Designing a minibinder against UPF0738 protein AZI98_06620

The target is UPF0738 protein AZI98_06620 from Bacillaceae.

Target sequence: MKKRIKVLAVSKTEGKLLLETEHVHDAGNLAAKGQMLVDSDQFSFIYILDNGEDFFYIDLSSDIWPHLKEAKNEELPVYAKVGEKEILLTQFHEELEFLLENIKGNANYGEEMEKMVESVFY

Starting binder sequence: DNGVSIVFKADEDYVEEVAEAIKEALEENGLTNYSVEVDGDEVFVRYKEGYGPSFHALQVVEDVVEELKELELKVLLR

The two are predicted to dock like this:
């Protein structure tokens, strides 16, 4: 069973971007791993959280990408609210930039993923 | 390109078996553009030129790790 966490709302306040996520049973032990992956099948980026035993995956679906671009351009720290805890997503911009550069002009990620990334971030 | 995608630890007694299981699972899922290497008690899953960090690859690795935990082999993700 995969522990994929949906982002329900995005807000920009107090100099940060806040990703409000759906309820997660073990949120109290979660920490940011500073790693991001591509899910080209679902047109999303995945940020990894770790509770010491299992990974949990924040699903940065394409509908929130404009907010991510805004935070990147403004160099805003990105937080996720998971349960009652706000977690700083360390290395967020570095990881995102790396993935964006890998996808740009790269057919290995699929034509639709490539086009969506270029449309929003470039 | 970058050479490191996923790094995790396994019990020294089982690290080679864990690595082999992951390699087989990646191949079975058509993920032949990744390599699996062992260094000490660590397993490295690296993507090859023109590829990058993939959620699908991590899902495959996580599924193997979960199965091995059910067999009481000691695997730690890092």
């Amino acid at each position: 069973m995969k522990k994929r966490i949906k982002v329900l709302a995005v807000s920009k306040t107090e100099g940060k971007l806040l990703l409000e996520t759906e309820h997660v049973h073990d949120a109290g032990n979660l920490a940011a791993k500073g790693q991001m992956l591509v899910d080209s099948d679902q047109f999303s980026f995945i940020y990894i959280l770790d509770n010491g035993e299992d990974f949990f995956y924040i699903d940065l679906s394409s509908d929130i990408w404009p907010h991510l671009k805004e935070a990147k351009n403004e160099e805003l720290p990105v937080y996720a609210k998971v349960g009652e805890k706000e977690i700083l997503l360390t290395q967020f911009h570095e990881e995102l930039e790396f993935l964006l550069e890998n996808i740009k002009g790269n057919a290995n990620y699929g034509e639709e993923m490539e086009k969506m990334v270029e449309s929003v971030f470039y | 390109d970058n050479g490191v995608s996923i790094v995790f630890k396994a019990d020294e007694d089982y690290v080679e078996e864990v690595a082999e299981a992951i390699k087989e699972a990646l191949e079975e899922n058509g993920l032949t553009n990744y390599s699996v290497e062992v260094d000490g008690d660590e397993v490295f899953v690296r993507y090859k030129e023109g590829y990058g960090p993939s959620f699908h690859a991590l899902q495959v690795v996580e599924d193997v790790v979960e199965e091995l935990k059910e067999l009481e082999l000691k695997v730690l993700l890092r």

All structures here are computed rather than measured, as is every judgment that a mutation strengthens, weakens or preserves binding.

Step 1 applies G50L/P53F to a binder loop. The G50 backbone hydrogen-bonds to target N106 and N108, while P53 rests against target L37, F98 and L99 and pairs its backbone with target V38. With both mutations in place, the binder is predicted to underperform the parent sequence, meaning the best design so far. No reliable bound structure emerges; the larger side chains may crowd the loop.

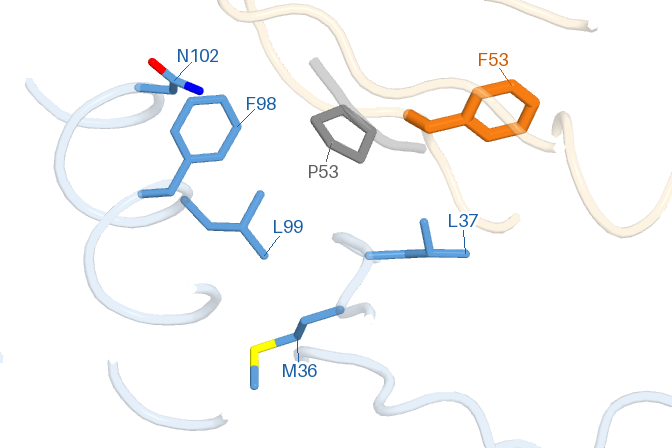
P53F is shown near target L37, F98 and L99, with the old side chain gray, the new one orange and target residues blue. Only one of the repeated predictions is pictured each time, with dashes for its possible hydrogen bonds; only those that persist from model to model count as bonds in the text.

Step 2 tries N2V/Y47V/G52I/R78S. Binder N2 and Y47 lie against target F98, the G52 backbone hydrogen-bonds to target Y109, and R78 grazes target K33 and Q35. This variant is expected to bind less tightly than the parent sequence. Its placement is uncertain, and no single mutation can be blamed.

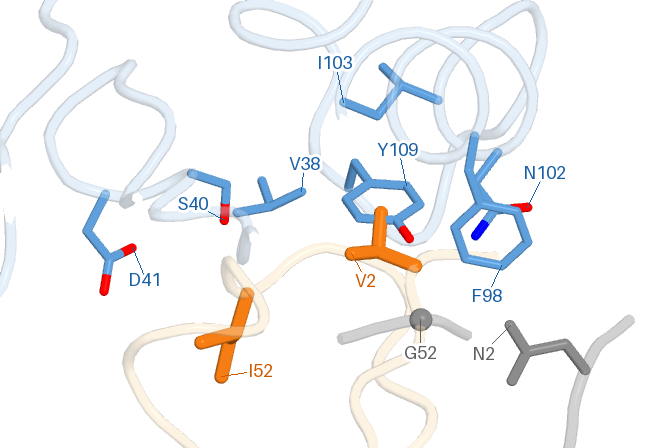
G52I and N2V are laid onto the parent's pose near target V38, F98 and Y109.

Step 3 makes A10V/Y47D/S54G/D63E. Binder A10 has no lasting contact, Y47 meets target F98, S54 brushes target L37 and V38, and D63 forms a salt bridge with target K2. The set seems to diminish predicted affinity. The model finds no dependable arrangement, leaving the cause open.

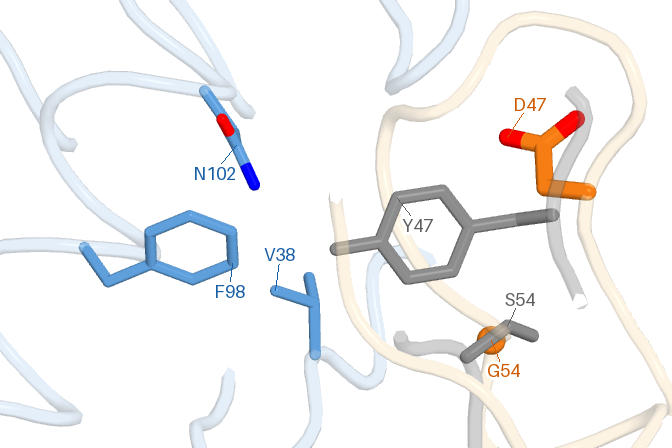
S54G and Y47D are shown with target V38, F98 and N102.

Step 4 introduces G50I/G52M/F55M/Q59D. Besides the two hydrogen-bonding glycines, it alters helix 2, where binder F55 sits among target L37, D39, I46 and Y57 and pairs its backbone with target V38, and Q59 skims target K2. With these mutations, the modelled binder plausibly binds worse. It has no well-defined position, perhaps because the loop and helix are disturbed together.

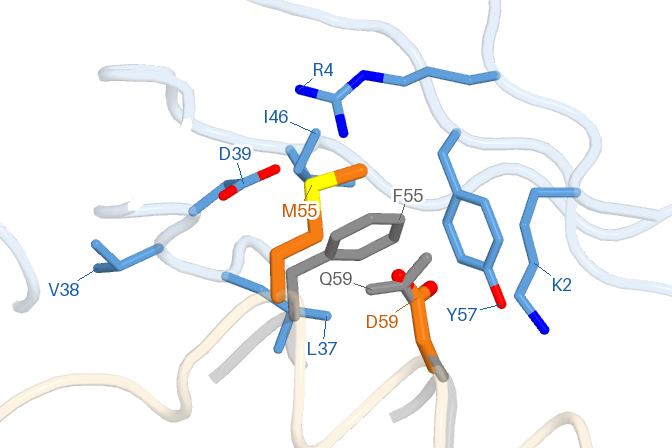
F55M and Q59D are laid onto the parent's pose near target K2, L37, I46 and Y57.

Step 5 makes L76D in strand 4, where the leucine has no persistent target contact. If the binder takes this mutation, its complex is predicted to form more readily. D76 only brushes target Q35, so the contacts do not explain the gain. L76D is carried forward.

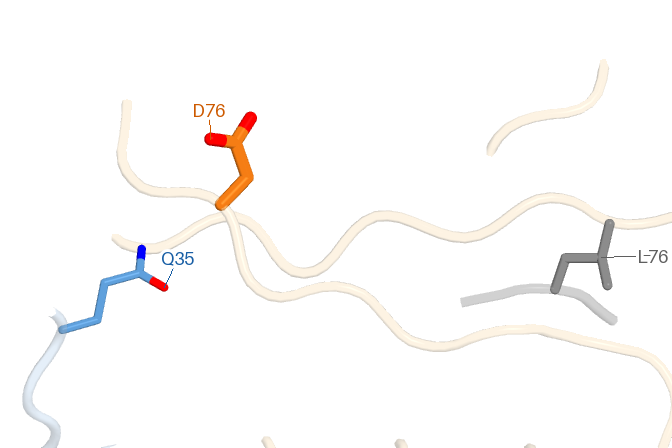
L76D is shown beside target Q35, with the old binder laid onto the new pose.

Step 6 tests H56Y in helix 2, where the histidine lightly touches target V38 and D41. With H56Y in place, the binder appears in the prediction to underperform the parent sequence. Y56 finds no steady partner, suggesting that the larger ring fits this edge of the interface poorly.

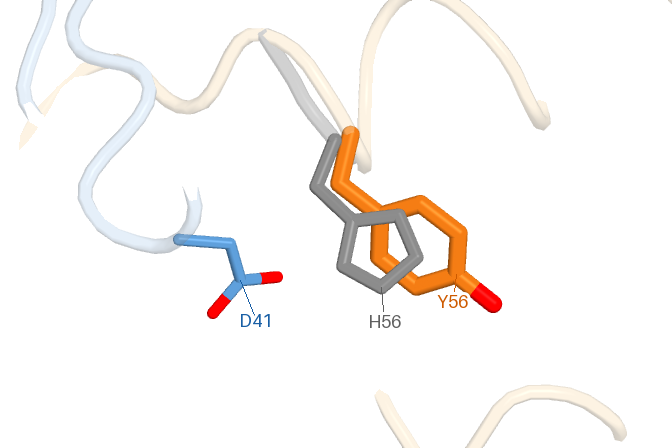
H56Y is shown beside target D41.

Step 7 pairs V4M/Q59E. Binder V4, in a loop, grazes target L37, and Q59 now rests on target M1. The variant is computed to bind less tightly than the parent sequence. M4 settles against target L37 and E59 against target K2, contacts that offer no clear reason for the loss.

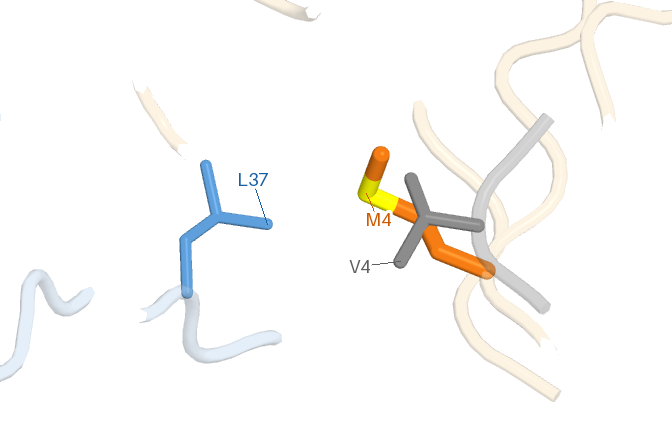
V4M is shown beside target L37.

Step 8 combines V4I/P53F/F55R/D76H. Binder V4 and D76 make glancing contacts, whereas P53 and F55 cover the hydrophobic surface around target L37. The combination seems to diminish predicted affinity sharply. No credible complex results. Burying a charged arginine could be costly, but its effect is not isolated.

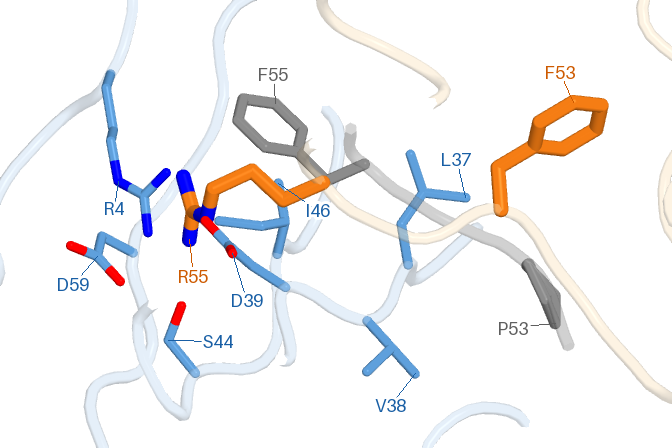
F55R and P53F are laid onto the parent's pose near target R4, L37, D39 and I46.

Step 9 makes G52R, replacing the loop glycine whose backbone hydrogen-bonds to target Y109. With this mutation, the binder is predicted to bind far better. R52 forms a salt bridge with target E95 and lies against target F98. Arginine probably suits the site because its aliphatic stem can cover a ring while its charged tip reaches a carboxylate. This apparently outweighs the loss of the G50 hydrogen bonds to target N106 and N108 and of Y51 packing against target N108. G52R joins the parent sequence.

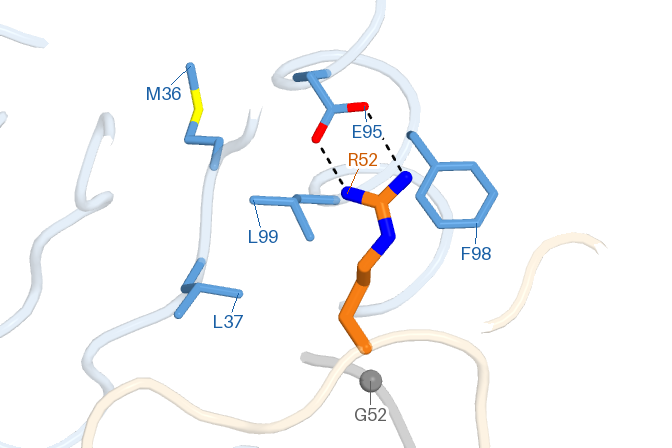
G52R is shown with target M36, L37, E95 and F98, with the old binder laid onto the new pose.

Step 10 applies V4M/Y47D. Binder V4 now skims target Q35, and Y47, in strand 3, skims target N108. If the binder takes both mutations, its complex is expected to form more readily. M4 packs against target Q35, while D47 makes no lasting contact. Methionine's reach may help, but neither mutation is tested alone, and each appeared earlier in a losing combination. Both are kept.

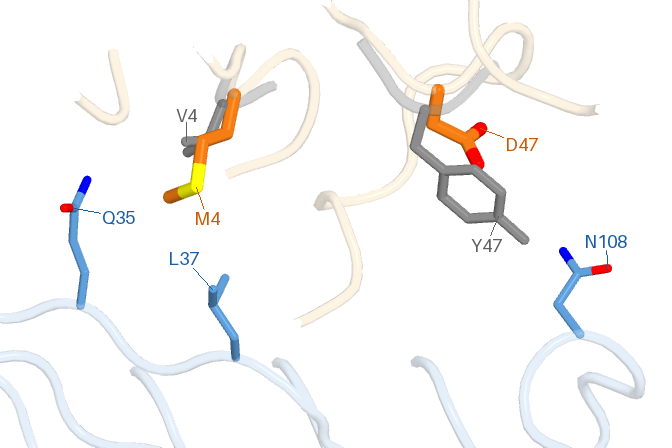
V4M and Y47D are shown with target Q35, L37 and N108.

Step 11 tests V65R at a helix 2 position with no regular target contact. With V65R in place, the binder is predicted to roughly match the parent sequence. R65 hydrogen-bonds to the backbone of target E53 and forms a salt bridge with target D54. Binder L58 gains contact with target F55, and Q59 replaces E62 as the hydrogen-bond partner of target Y57. The cost of stripping water from the charges may cancel the benefit. The mutation is not adopted here.

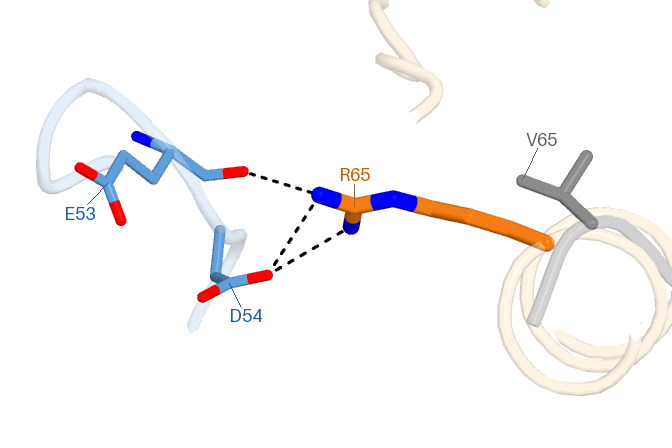
V65R is shown with target E53 and D54.

Step 12 makes L77N in strand 4, where the leucine nestles against target Q35, L37 and F55. Taken alone, L77N is predicted to bind less tightly than the parent sequence. N77 holds no steady contact, and neighbouring D76 loses a salt bridge it has by now formed with target K33. A short polar amide probably cannot hold the strand against this largely nonpolar patch.

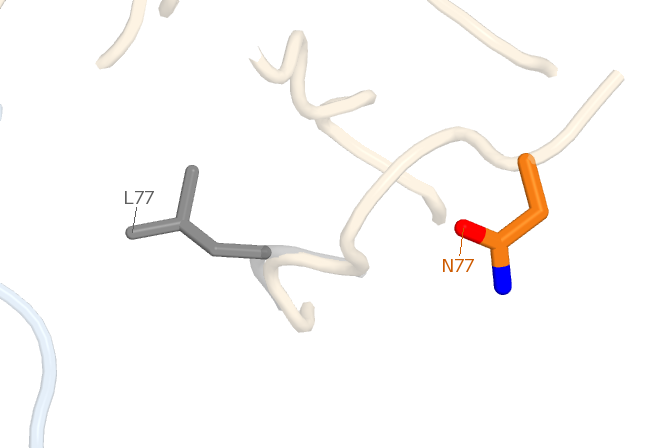
L77N is shown with the old binder laid onto the new pose and no target residue close enough to draw.

Step 13 tries Q59S, shortening a helix 2 side chain that leans on target M1. Q59S seems to leave predicted affinity intact. S59 merely grazes target K2, which suggests that the glutamine's packing contributes little here. The parent sequence keeps Q59.

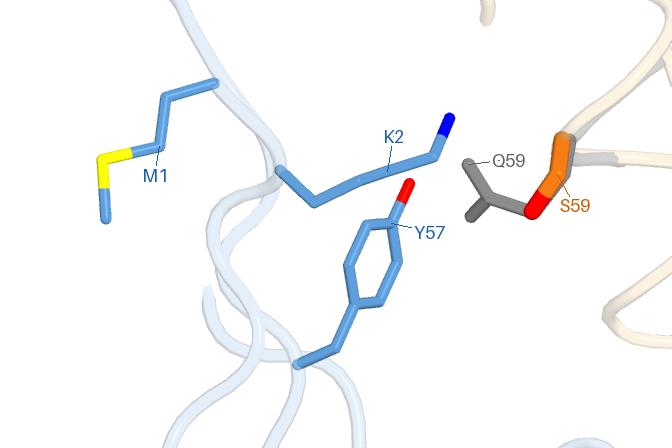
Q59S is shown with target M1, K2 and Y57.

Step 14 introduces R52D/K74S/V75A/L77M. Binder R52 engages target E95, L37 and F98 and hydrogen-bonds to the backbone of target M36. In strand 4, K74 rests on target E53, V75 brushes target F55, and L77 covers target Q35, L37 and F55. With these mutations, the modelled binder plausibly binds far worse. It cannot be placed reliably. Repulsion between D52 and target E95 is a likely contributor, although the strand changes may also matter.

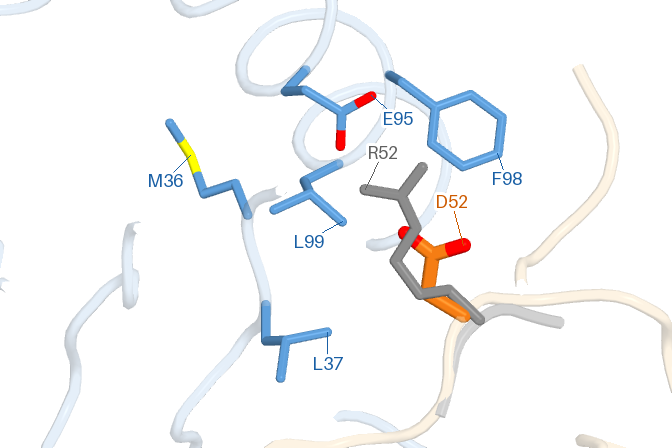
R52D is shown with target M36, L37, E95 and F98.

Step 15 applies F8V/Y51N/V65R/K74E. Binder F8, in strand 1, and V65 lack stable contacts, Y51 lightly touches target N102, N106 and N108, and K74 lies against target E53. If the binder takes this set, its complex is predicted to form more readily. N51 hydrogen-bonds to target N106, R65 again engages target E53 and D54, and V8 and E74 have no steady partners. Binder L58 gains target F55, Q59 takes over from E62 at target Y57, and binder F55 loses target L37. Since V65R alone was about neutral, the gain probably needs at least one other mutation, perhaps the compact amide at 51. All four are carried forward.

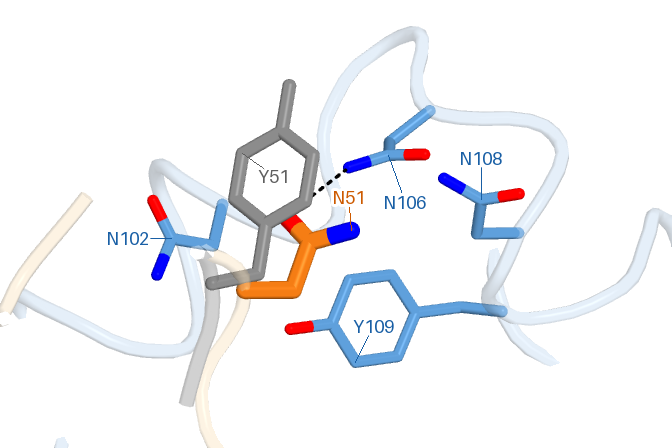
Y51N is shown with target N102, N106, N108 and Y109.

Step 16 pairs R52G/F55L. Binder R52 spans target M36, L37, E95 and F98, while binder F55 contacts target M1, D39, I46 and Y57. This variant is expected to bind much less tightly than the parent sequence. G52 has no lasting contact, whereas L55 keeps most of the ring's partners and the backbone bond to target V38. N51 picks up target Y109, but Q59 loses target Y57 and L77 loses target L37. Given step 9, removing the arginine is the likelier cause, though a cost from leucine cannot be excluded.

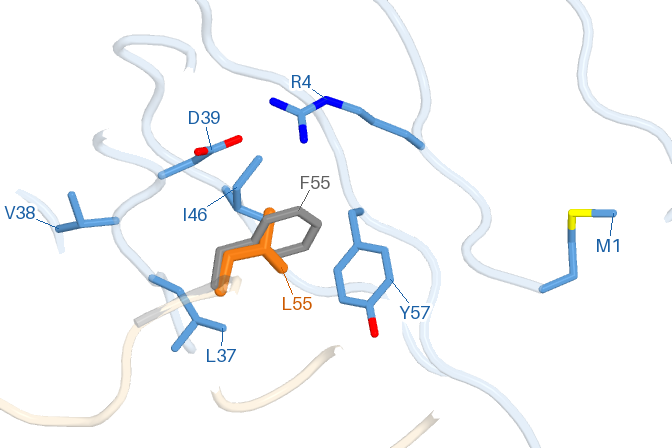
F55L is shown with target L37, V38, D39, I46 and Y57.

Step 17 combines N51Y/R52W/H56Y/L58I. Binder N51 hydrogen-bonds to target N106, R52 holds its site by target E95, H56 grazes target D41, and L58 lies against target L37, F55 and Y57. The set seems to diminish computed affinity greatly. Y51 keeps the hydrogen bond, and W52 lies on target E95, F98 and L99 without the arginine's polar bonds. Y56 has no steady partner, and I58 retains only target L37. Bulk probably cannot replace charge at 52, but H56Y was unfavorable alone, and branched isoleucine may fit the helix poorly.

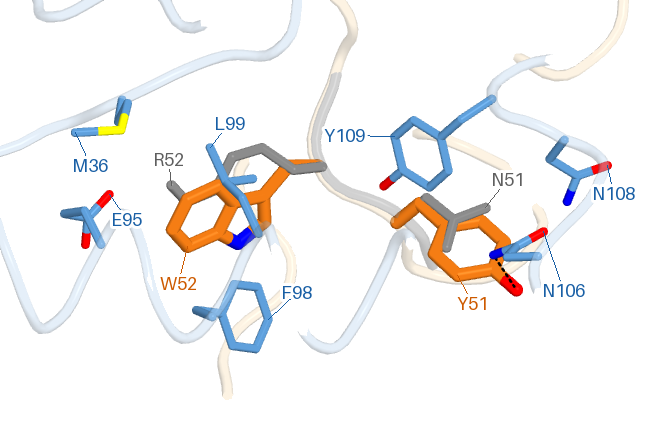
R52W and N51Y are shown with target E95, F98, L99 and N106.

Step 18 tests F55Y on the binder ring that meets target M1, D39, I46 and Y57. With F55Y in place, the binder appears in the prediction to match the parent sequence. Y55 trades target M1 for target R4 and keeps the other contacts, including the backbone bond to target V38. The site seems to accept the hydroxyl without rewarding it, so phenylalanine stays.

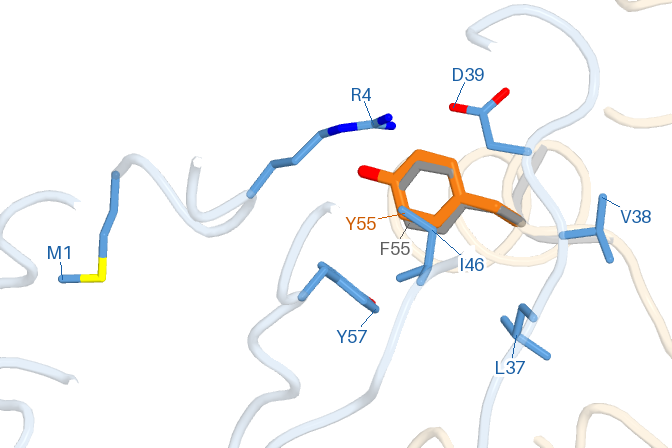
F55Y is shown with target M1, R4, D39, I46 and Y57.

The best design is that of step 15. It carries V4M/F8V/Y47D/Y51N/G52R/V65R/K74E/L76D and is predicted to bind far better than the start, with a confidently modelled interface.

Final binder sequence: DNGMSIVVKADEDYVEEVAEAIKEALEENGLTNYSVEVDGDEVFVRDKEGNRPSFHALQVVEDVREELKELELEVDLR

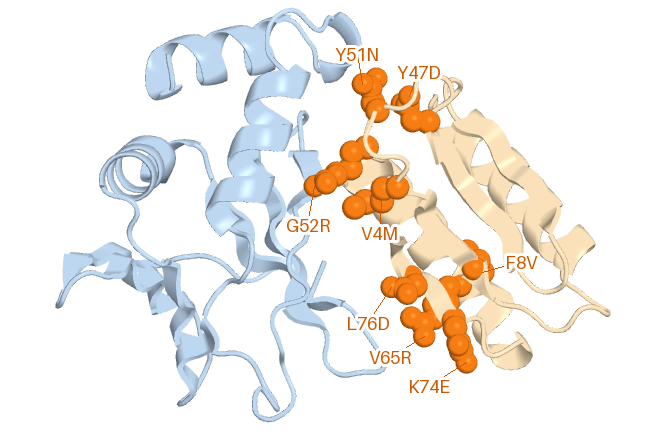
The final complex is shown with the target pale blue, the binder pale orange and side chains that differ from the start as orange spheres.

Against this target, the predictions most clearly favor arginine at binder position 52, where it pairs with target E95 and covers target L37 and F98. They favor leucine at 77 against target Q35, L37 and F55, and accept phenylalanine or tyrosine at 55 beside target I46 and Y57, with its backbone paired to target V38. Aspartate is preferred to leucine at 76, near target K33.

The best model also places binder M4 on target Q35, N51 at target N106, and L58 on target L37, F55 and Y57, though none of these is tested alone. Binder positions 59 and 65 look more tolerant, and the latter shows that an added salt bridge need not raise predicted affinity. The predictions disfavor asparagine at binder position 77 and tyrosine at 56. On the weaker evidence of combined mutations, they also disfavor an acidic or bulky nonpolar residue at 52, large aliphatic residues at 50, phenylalanine at 53 and arginine at 55.